The binder covers a patch of a Rhodobacterales transcription elongation factor where hydrophobic side chains from strands and a helix lie among positively charged residues, beside a glycine-containing loop.

Target sequence, possibly a single domain of the protein: MAEIDKEALRRAMLALEKEELDSAREHYAAHLADARLAENEPHESDEMAAARTAADLAHGFDGPIHDHEAKIAALDALDFRPREDVGPGAVVCLGGRWFVVAVATGKFEQDGTTYMGLSLDAPIYRAMEGLTEGETVSFGGRRMRVDAVL

Starting binder, an 81-residue helical miniprotein: GKSVEEQARDILRLAASGSPSYDELAERLRALAEQPGALEAYAEVIRELSRLPPKDPEHSAEWEIVLEDQLARLEELRRQQ

Predicted starting complex, target first:
């Protein structure tokens, strides 16, 4: 296997999260724009009502935006330097599957290898936290070997 | 114990719940796969799992491990038949 470039992985994960954040923002911006078209009515009291409506709608859509912002901040802050034990910022091969201990993601490909991000709250991460290469973890009644920690 | 058909329904109920235990789901699938005469029911359960709505993003890794393991196991069992 070619040597894994952990900074390239950080950038790939950031790009994925930024795409999701941009999508969430575009969706909510379009909704807010519709609310602001109502604000173009002639009365000042209507402007106040539309502002309250936009604020209410923003509160209803804050969750996804904040989730992606938090993931981006976490990726930016994590120490991705090489390490020997499973912990934050590690790249781990568990039972032949590659994971990045950072934020939860779906599958993504980087340099011909498929990865998934794991949050620090993920049960599979908690099961392997602190382990080193060669140690094993049980999941679903099976033992999986930590094949590599980078 | 439960019939093969009952086990299959219970697995699908668990997998469709809002907050499934993926460790428990994996264990139940393993038990079904090991049961004599259950190969077709096991295959059908795996097909139905693939059709479920998107899972909570925070547990995507556990879901993928469960599903990929079962697909590989099904393929191996079919080669042994």
């Amino acid at each position: 296997m070619a040597e894994i470039d952990k900074e390239a992985l950080r950038r790939a994960m950031l790009a994925l999260e930024k795409e999701e954040l941009d999508s969430a923002r575009e969706h909510y911006a379009a909704h807010l724009a519709d609310a602001r078209l109502a604000e173009n009515e002639p009365h000042e009291s209507d402007e106040m009502a539309a502002a309250r409506t936009a604020a209410d709608l923003a509160h209803g859509f804050d969750g996804p935006i904040h989730d992606h912002e938090a993931k981006i901040a976490a990726l930016d802050a994590l120490d991705f330097r090489p390490r020997e034990d499973v912990g934050p910022g590690a790249v781990v091969c568990l039972g032949g599957r590659w994971f990045v201990v950072a934020v939860a993601t779906g599958k993504f490909e980087q340099d011909g290898t498929t990865y998934m991000g794991l949050s620090l709250d993920a049960p599979i991460y908690r099961a392997m936290e602190g382990l080193t290469e060669g140690e094993t973890v049980s999941f679903g009644g099976r033992r999986m070997r930590v094949d590599a920690v980078l | 114990g439960k019939s093969v058909e009952e086990q299959a329904r219970d697995i699908l109920r668990l997998a469709a719940s809002g907050s499934p235990s993926y460790d428990e789901l994996a264990e139940r699938l393993r038990a079904l796969a090991e049961q004599p005469g259950a190969l077709e029911a096991y295959a059908e359960v795996i097909r139905e799992l693939s059709r479920l709505p998107p899972k909570d993003p925070e547990h995507s890794a556990e879901w993928e491990i469960v599903l990929e393991d079962q697909l590989a196991r099904l393929e191996e069992l079919r080669r042994q038949q």

On the target, Phe99, Met116, Pro123, Ile124 and Phe139 supply the nonpolar surface, Arg97, Lys107 and Arg142 supply the charge, and Gly140 and Gly141 form the loop. The binder meets them with helix 2, helix 4 and the loop leading into helix 4. Every structure and binding outcome here comes from computation, not experiment. Each candidate makes its swaps in the incumbent, the best design so far.

## Candidate 1

Note on Glu27Gln + Glu64Lys: predicted binding goes down. In helix 4, the binder's Glu64 rests against the target's Met116 and forms a salt bridge with its Lys107. Lysine would turn that attraction into repulsion, a plausible cause of the loss. Binder Glu27, in helix 2, only grazes the glycine loop, but the candidate has no reliable pose and neither swap is tested alone.

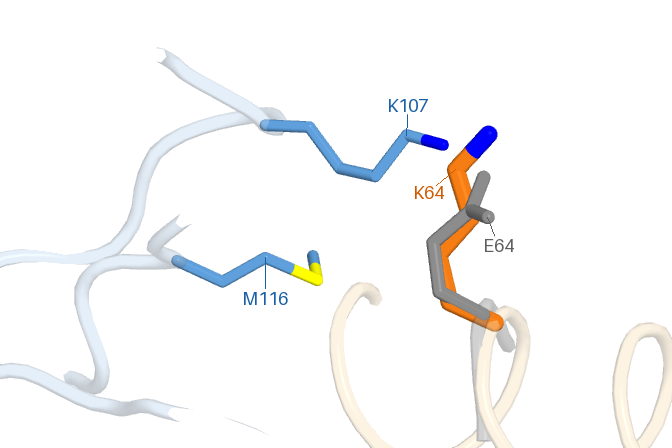
Glu64Lys, with the old side chain in gray, the new one in orange and the target's Lys107 and Met116 in blue. Dashes in these pictures mark polar contacts in a single prediction; only those that persist from model to model count as bonds in the text.

## Candidate 2

Compared with the incumbent, the binder carrying Asp23Glu + Ala61Glu shows a large loss of predicted affinity. Its placement becomes uncertain. Binder Ala61, in helix 4, fits against the target's Phe99 and Met116, where glutamate would probably bury a charge. Binder Asp23, in helix 2, hydrogen-bonds to the backbone of target Gly140, a link that a longer side chain may also spoil.

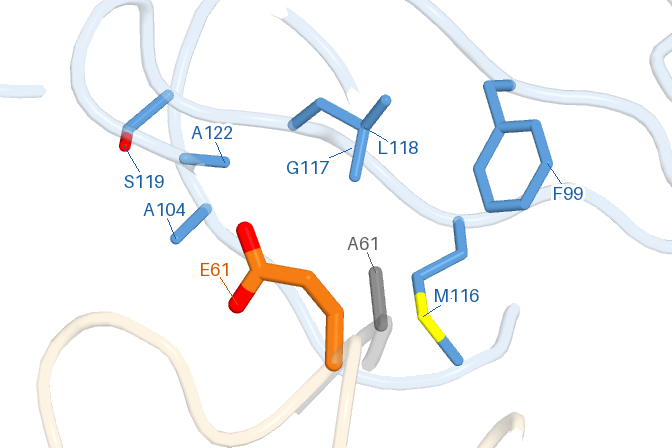
Ala61Glu among target residues including Phe99, Met116 and Leu118.

## Candidate 3

Given Glu27Arg + Glu62Arg + Glu68Gly, the binder will likely bind far worse. In helix 4, Glu62 nestles among the target's Pro123, Ile124 and Phe139 and hydrogen-bonds to the Ile124 backbone, while binder Glu68 pairs with target Arg97 and Lys107. No dependable pose emerges, but arginine cannot replace glutamate as a hydrogen-bond acceptor, and glycine removes the charge and tends to loosen a helix.

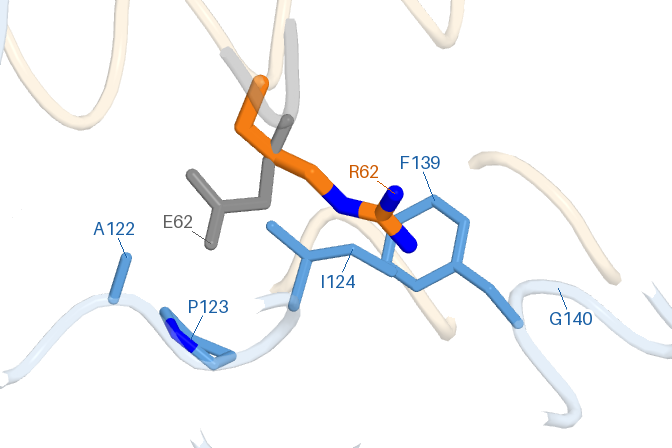
Glu62Arg, laid onto the incumbent's pose, with the target's Pro123, Ile124 and Phe139.

## Candidate 4

With Asp23Gly + Ala26Gln + Glu27Lys, modelled binding falls. All sit in helix 2. Gln26 reaches the target's Phe139 and Lys27 leans on its Gly140, but Gly23 gives up the aspartate's backbone hydrogen bond and most of its packing. The new contacts apparently do not make up for this.

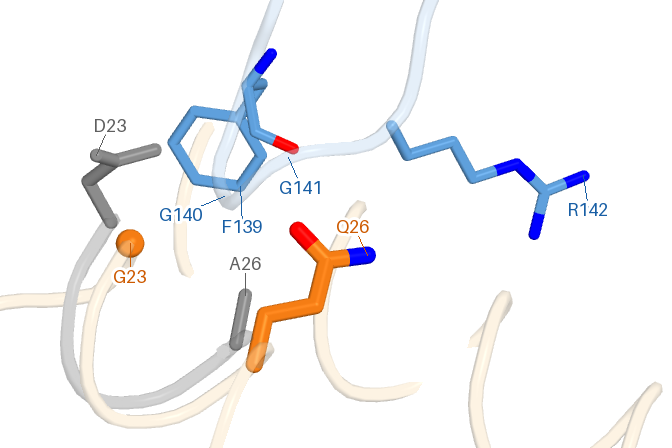
Asp23Gly + Ala26Gln beside the target's Phe139, Gly140, Gly141 and Arg142.

## Candidate 5

Against the incumbent, the binder with Asp23Glu + Glu58Leu + Ser60Thr loses predicted affinity. Binder Glu58, in the loop, and Ser60, in helix 4, hardly meet the target. Suspicion therefore falls on disturbing the bond from Asp23 to target Gly140, although there is no trustworthy pose to confirm it.

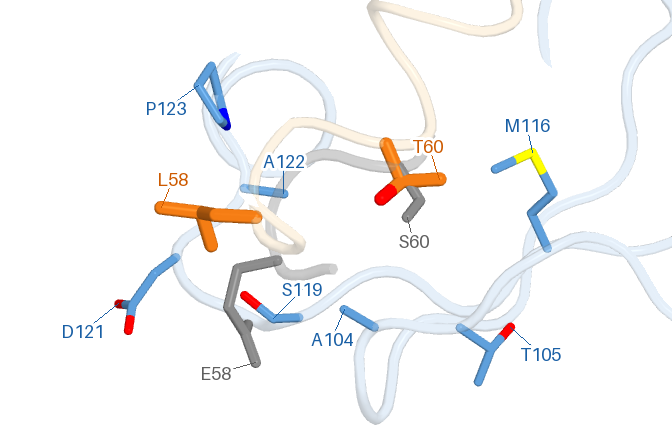
Glu58Leu + Ser60Thr near the target's Ala104, Thr105, Met116 and Ser119.

## Candidate 6

If the binder receives Ala26Gly + Asp69Asn, it is expected to bind better. In helix 4, Asp69 has salt bridges to the target's Arg97 and Arg142; Asn69 instead lies against Arg142 and makes a backbone hydrogen bond with it. Gly26 eases off target Gly140, and binder Glu27 settles against target Gly141, while binder Ile65 loses its packing with target Arg97 and Phe139.

A closer fit around the glycine loop may outweigh the lost charge pairs, though neither swap can take the credit alone. Both are carried forward in the new incumbent.

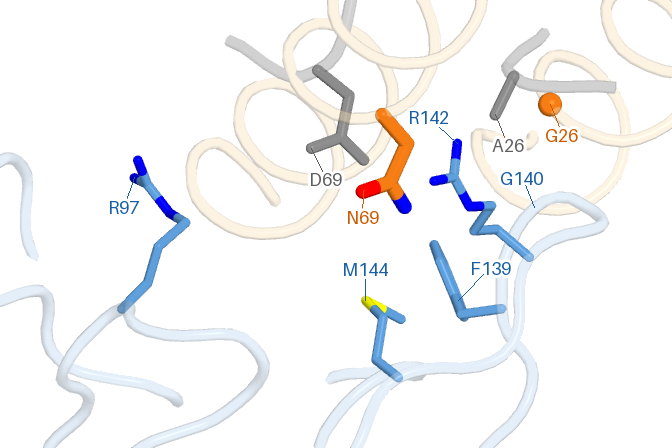
Ala26Gly + Asp69Asn with the target's Arg97, Phe139, Gly140 and Arg142.

## Candidate 7

Note on His59Val + Glu68Trp + Asn69Gln: predicted binding drops sharply. In the binder's loop, Val59 loses the histidine's contact with target Pro123. Trp68 covers the target's Gly95 and Arg97 but cannot keep the salt bridge to Arg97. Gln69 stays against target Arg142, with its hydrogen bond now going to the Phe139 backbone. The added bulk seems a poor trade for what is lost.

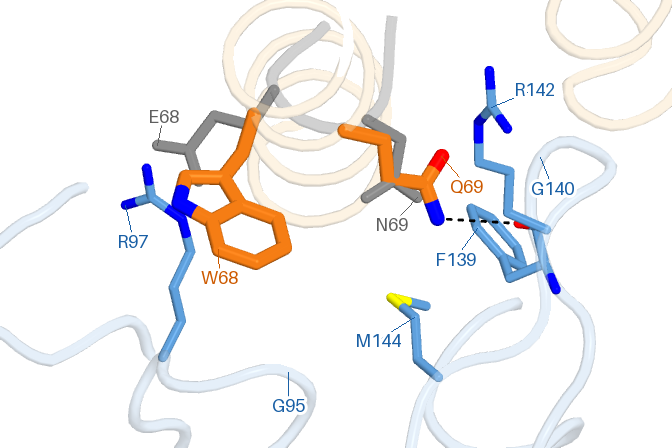
Glu68Trp + Asn69Gln with the target's Gly95, Arg97, Phe139 and Arg142.

## Candidate 8

Relative to the incumbent, Val66Met + Glu76Asp brings a large loss of computed affinity. In the incumbent's helix 4, Val66 touches target Phe139 and Glu76 pairs with target Arg142. Methionine may crowd the ring and aspartate may fall short of the arginine, but the model cannot place this candidate with confidence.

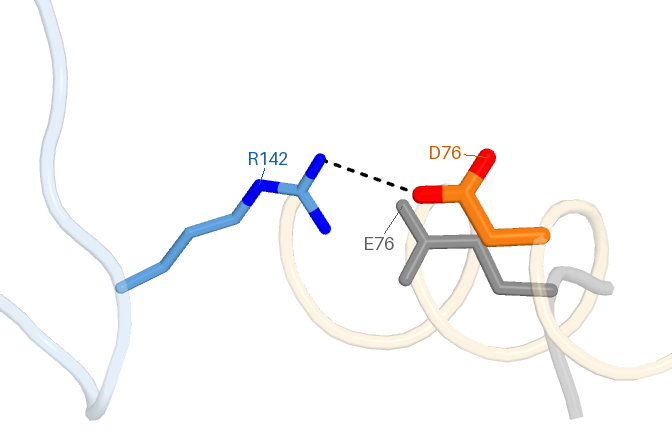
Glu76Asp and the target's Arg142.

## Candidate 9

Given Ser60Thr + Glu62Trp + Ala72Val, the binder is predicted to bind much worse. Its Ser60 and Ala72 only brush the target, whereas Glu62 is closely surrounded. Tryptophan is probably too large for that spot and cannot accept a hydrogen bond from target Ile124. No settled pose is available to check this.

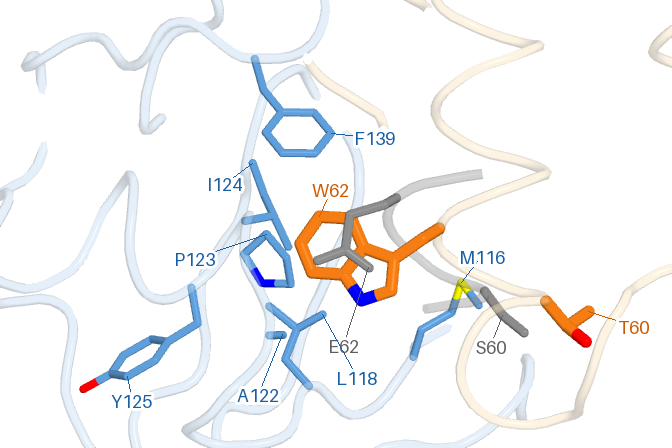
Ser60Thr + Glu62Trp, laid onto the incumbent's pose, with the target's Met116, Pro123, Ile124 and Phe139.

## Candidate 10

With Tyr22Arg + Glu64Asp + Glu76Asp, modelled binding falls steeply. In the incumbent, Tyr22 of helix 2 lies on target Phe139, Glu64 bridges target Arg97 and Lys107, and Glu76 reaches target Arg142. The new pose is uncertain. Aspartate keeps the charge, so shorter reach or weaker helix formation may matter, as may the loss of the aromatic ring.

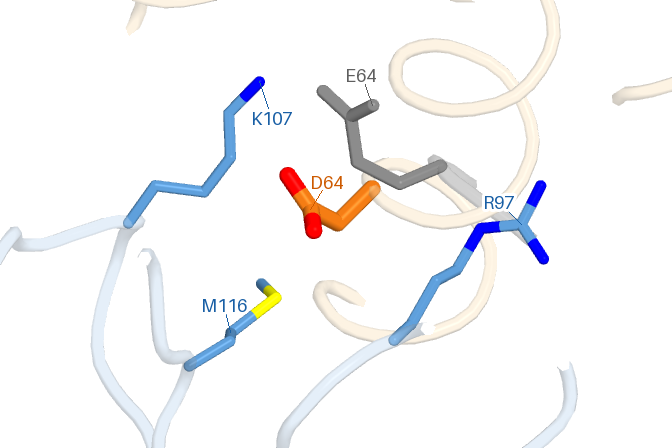
Glu64Asp with the target's Arg97, Lys107 and Met116.

## Candidate 11

Compared with the incumbent, the binder carrying Glu62Gly + Ile65Val + Val66Asp has far lower predicted affinity. Its bound position is unresolved. The swaps remove the side chain at 62, shorten the one that fits against the target's Phe99, Ile124 and Met144, and put a charge beside its Phe139. Together they probably dismantle the middle of the interface.

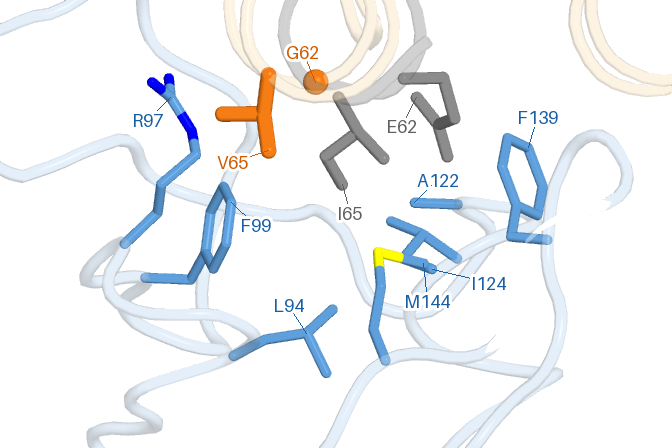
Glu62Gly + Ile65Val, laid onto the incumbent's pose, with the target's Phe99, Ile124, Phe139 and Met144.

## Candidate 12

If the binder takes Tyr22Ala + Arg30Met + Glu62Gln, it is expected to bind about as well as before. Gln62 loses the backbone hydrogen bond yet still fits among the target's Pro123, Ile124 and Phe139, suggesting that shape matters more here than charge. Ala22 largely leaves Phe139, Met30 in helix 2 keeps the arginine's contact with target Gly141, and binder Pro57 gains one with target Ala104. Gains and losses may cancel, and the incumbent stays.

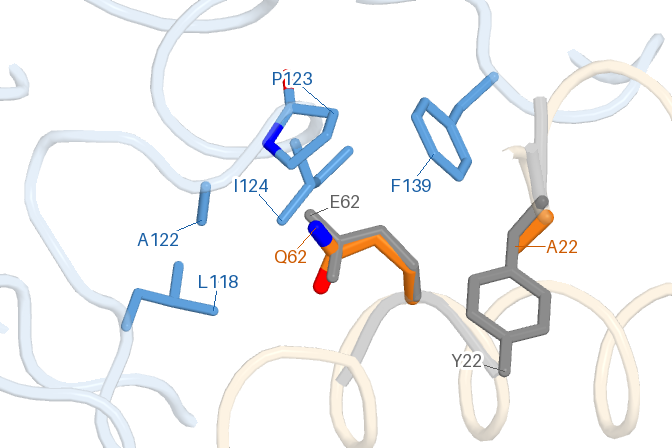
Tyr22Ala + Glu62Gln with the target's Pro123, Ile124 and Phe139.

## Candidate 13

Note on His59Phe + Val66Arg + Glu76Leu: computed binding goes down a long way. A long, charged side chain replaces the compact valine on target Phe139, leucine cannot form a salt bridge with target Arg142, and the ring facing target Pro123 changes. With no firm pose the cause stays open, though every candidate so far that replaces Val66 fares badly.

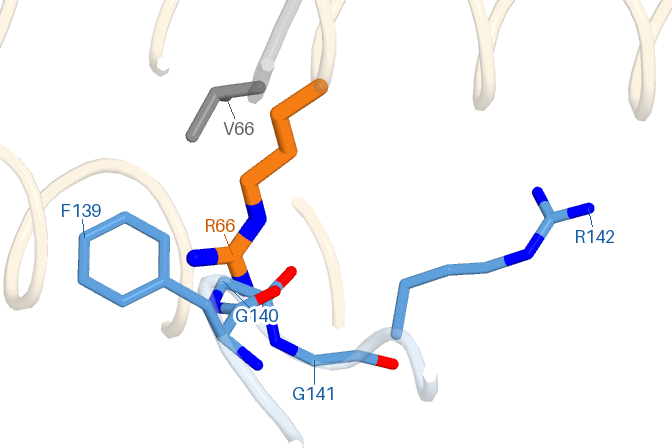
Val66Arg, laid onto the incumbent's pose, with the target's Phe139, Gly140, Gly141 and Arg142.

## Candidate 14

Against the incumbent, the binder with Glu68Gln + Arg73Leu shows a loss of predicted affinity. Position 73, in helix 4, only skims target Arg142 before and after. Gln68 loses the salt bridge to target Arg97 despite its similar size, which suggests that charge counts here. The binder's Glu27 also leaves target Gly141, and its Asn69 loses the backbone hydrogen bond to Arg142.

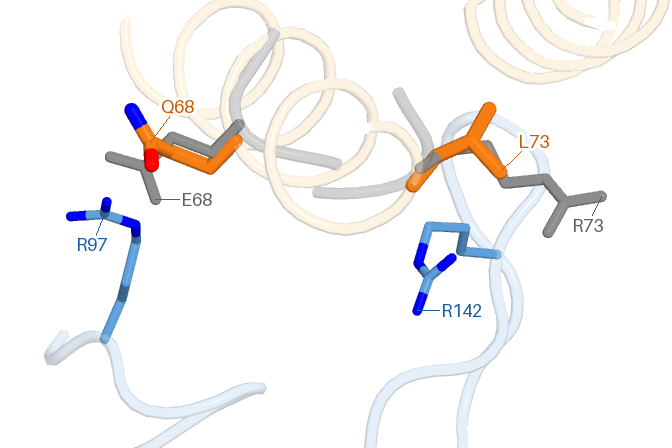
Glu68Gln + Arg73Leu with the target's Arg97 and Arg142.

## Candidate 15

Given Glu5Ser + Asp23Glu, the binder is predicted to bind far worse. Position 5, in helix 1, has no lasting contact with the target, making this the clearest look at position 23. Glu23 still touches target Phe139 but loses the hydrogen bond to the Gly140 backbone, and binder Glu27 slips off target Gly141. An extra methylene appears enough to misplace the carboxylate, although an indirect effect of Ser5 remains possible.

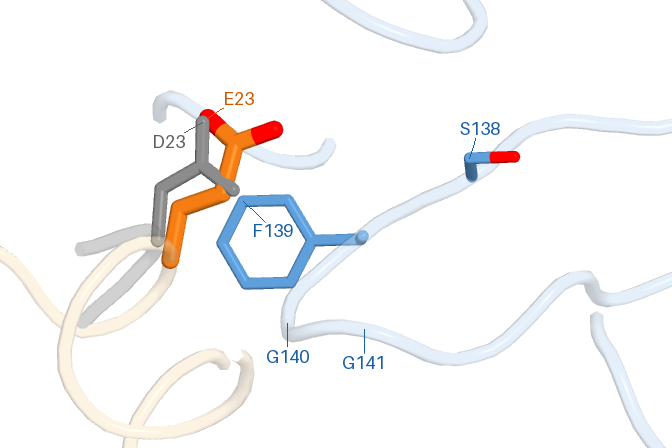
Asp23Glu with the target's Ser138, Phe139, Gly140 and Gly141.

## Candidate 16

With Asp23Gln + Gly26Thr + Glu76Lys, predicted binding weakens greatly. Neither Gln23 nor Lys76 stays in touch with the target. Thr26 presses on target Gly140 while the binder's Glu27 and Arg30 leave target Gly141, as though helix 2 were nudged away. Binder Asn69 shifts its hydrogen bond from target Arg142 to the Gly140 backbone, and binder Ile65 regains target Phe139, evidently without compensating.

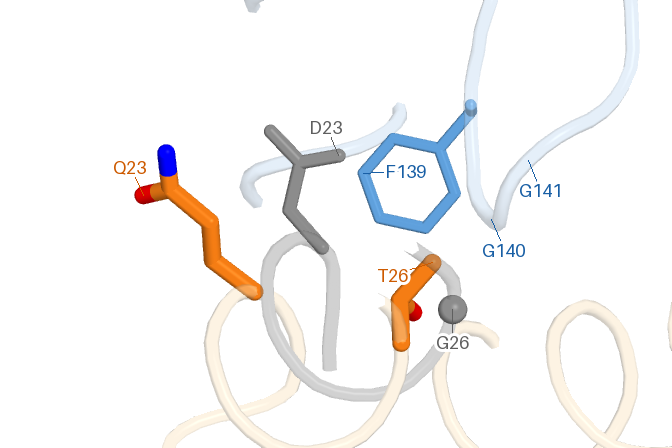
Asp23Gln + Gly26Thr with the target's Phe139, Gly140 and Gly141.

## Candidate 17

Compared with the incumbent, the binder carrying Val4Ile + Glu27Lys + Glu76Arg gains predicted affinity. Position 4, in helix 1, stays out of the interface. Lys27 keeps contact with target Gly140 but not Gly141, and Arg76 puts a like charge near target Arg142 in place of a salt bridge. Binder Glu58 trades a salt bridge with target Lys71 for a hydrogen bond to target Ser119, and binder Asn69 loses its backbone bond to Arg142.

These contacts do not explain the gain. All three swaps pass into the new incumbent.

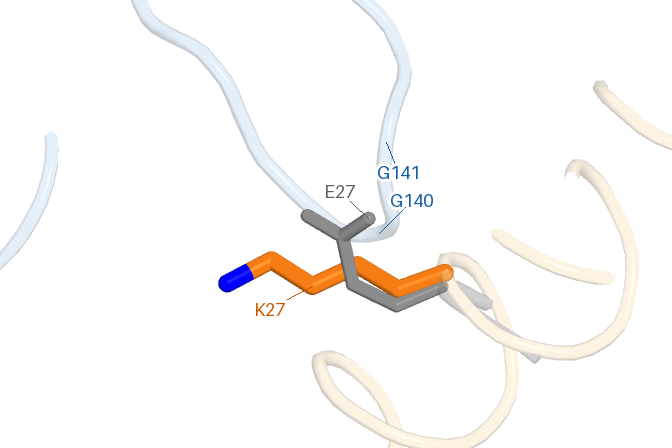
Glu27Lys with the target's Gly140 and Gly141.

## Candidate 18

If the binder is given Lys27Arg + Glu58Ala + Arg73Asp, it is expected to bind worse. Arg27 rests on target Gly140 as lysine does. Ala58 loses the hydrogen bond to target Ser119 and most of the contact with target Ala104, and neighbouring binder Pro57 leaves target Thr105.

Asp73 gains a salt bridge to target Arg142, and binder His59 meets target Pro123. The target's Arg97 gains a hydrogen bond with binder Asn69 but loses its Glu64 salt bridge and its packing against Glu68, which now also pairs with target Lys107. The looser hold of binder residues 57 and 58 may tip this mixed balance. The incumbent stays.

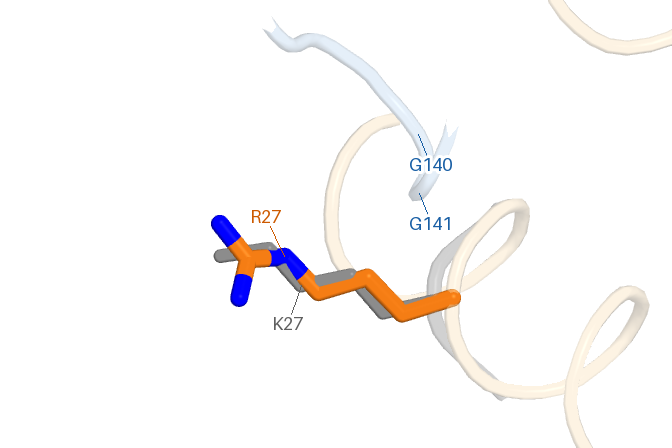
Lys27Arg with the target's Gly140 and Gly141.

## The resulting design

The best design overall is candidate 17, which carries Val4Ile + Ala26Gly + Glu27Lys + Asp69Asn + Glu76Arg. It is predicted to bind far better than the start, with a confidently modelled interface.

Final sequence: GKSIEEQARDILRLAASGSPSYDELGKRLRALAEQPGALEAYAEVIRELSRLPPKDPEHSAEWEIVLENQLARLERLRRQQ

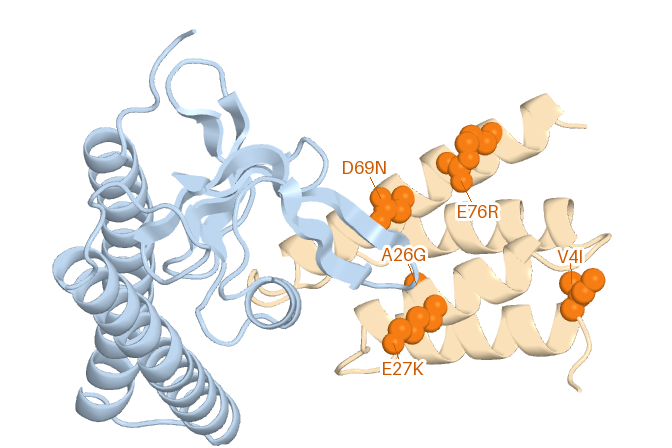
The final complex, with the target in pale blue, the binder in pale orange and side chains that differ from the start as orange spheres.

## What this target wants

The predictions favor compact nonpolar side chains along the binder's helix 4: Ala61 on the target's Phe99 and Met116, Ile65 on its Phe99, Ile124 and Met144, and Val66 on its Phe139. Binder position 62 suits glutamate or the similarly shaped glutamine, and glutamates at 64 and 68 answer the target's Arg97 and Lys107.

Around the target's glycine loop, they favor binder Asp23, whose length suits the backbone hydrogen bond, and Gly26 together with Asn69. Binder Pro57 and Glu58 appear to help at the other edge. Ile4, Lys27 and Arg76 are supported only as a set, and a salt bridge to target Arg142 seems dispensable.

Since swaps come in groups, the cautions are inferences. The predictions disfavor charge at binder positions 61 and 66, bulky residues or glycine at 62, shortening or reversing the acid at 64, removing the acid at 68, and every tested replacement of Asp23, even glutamate.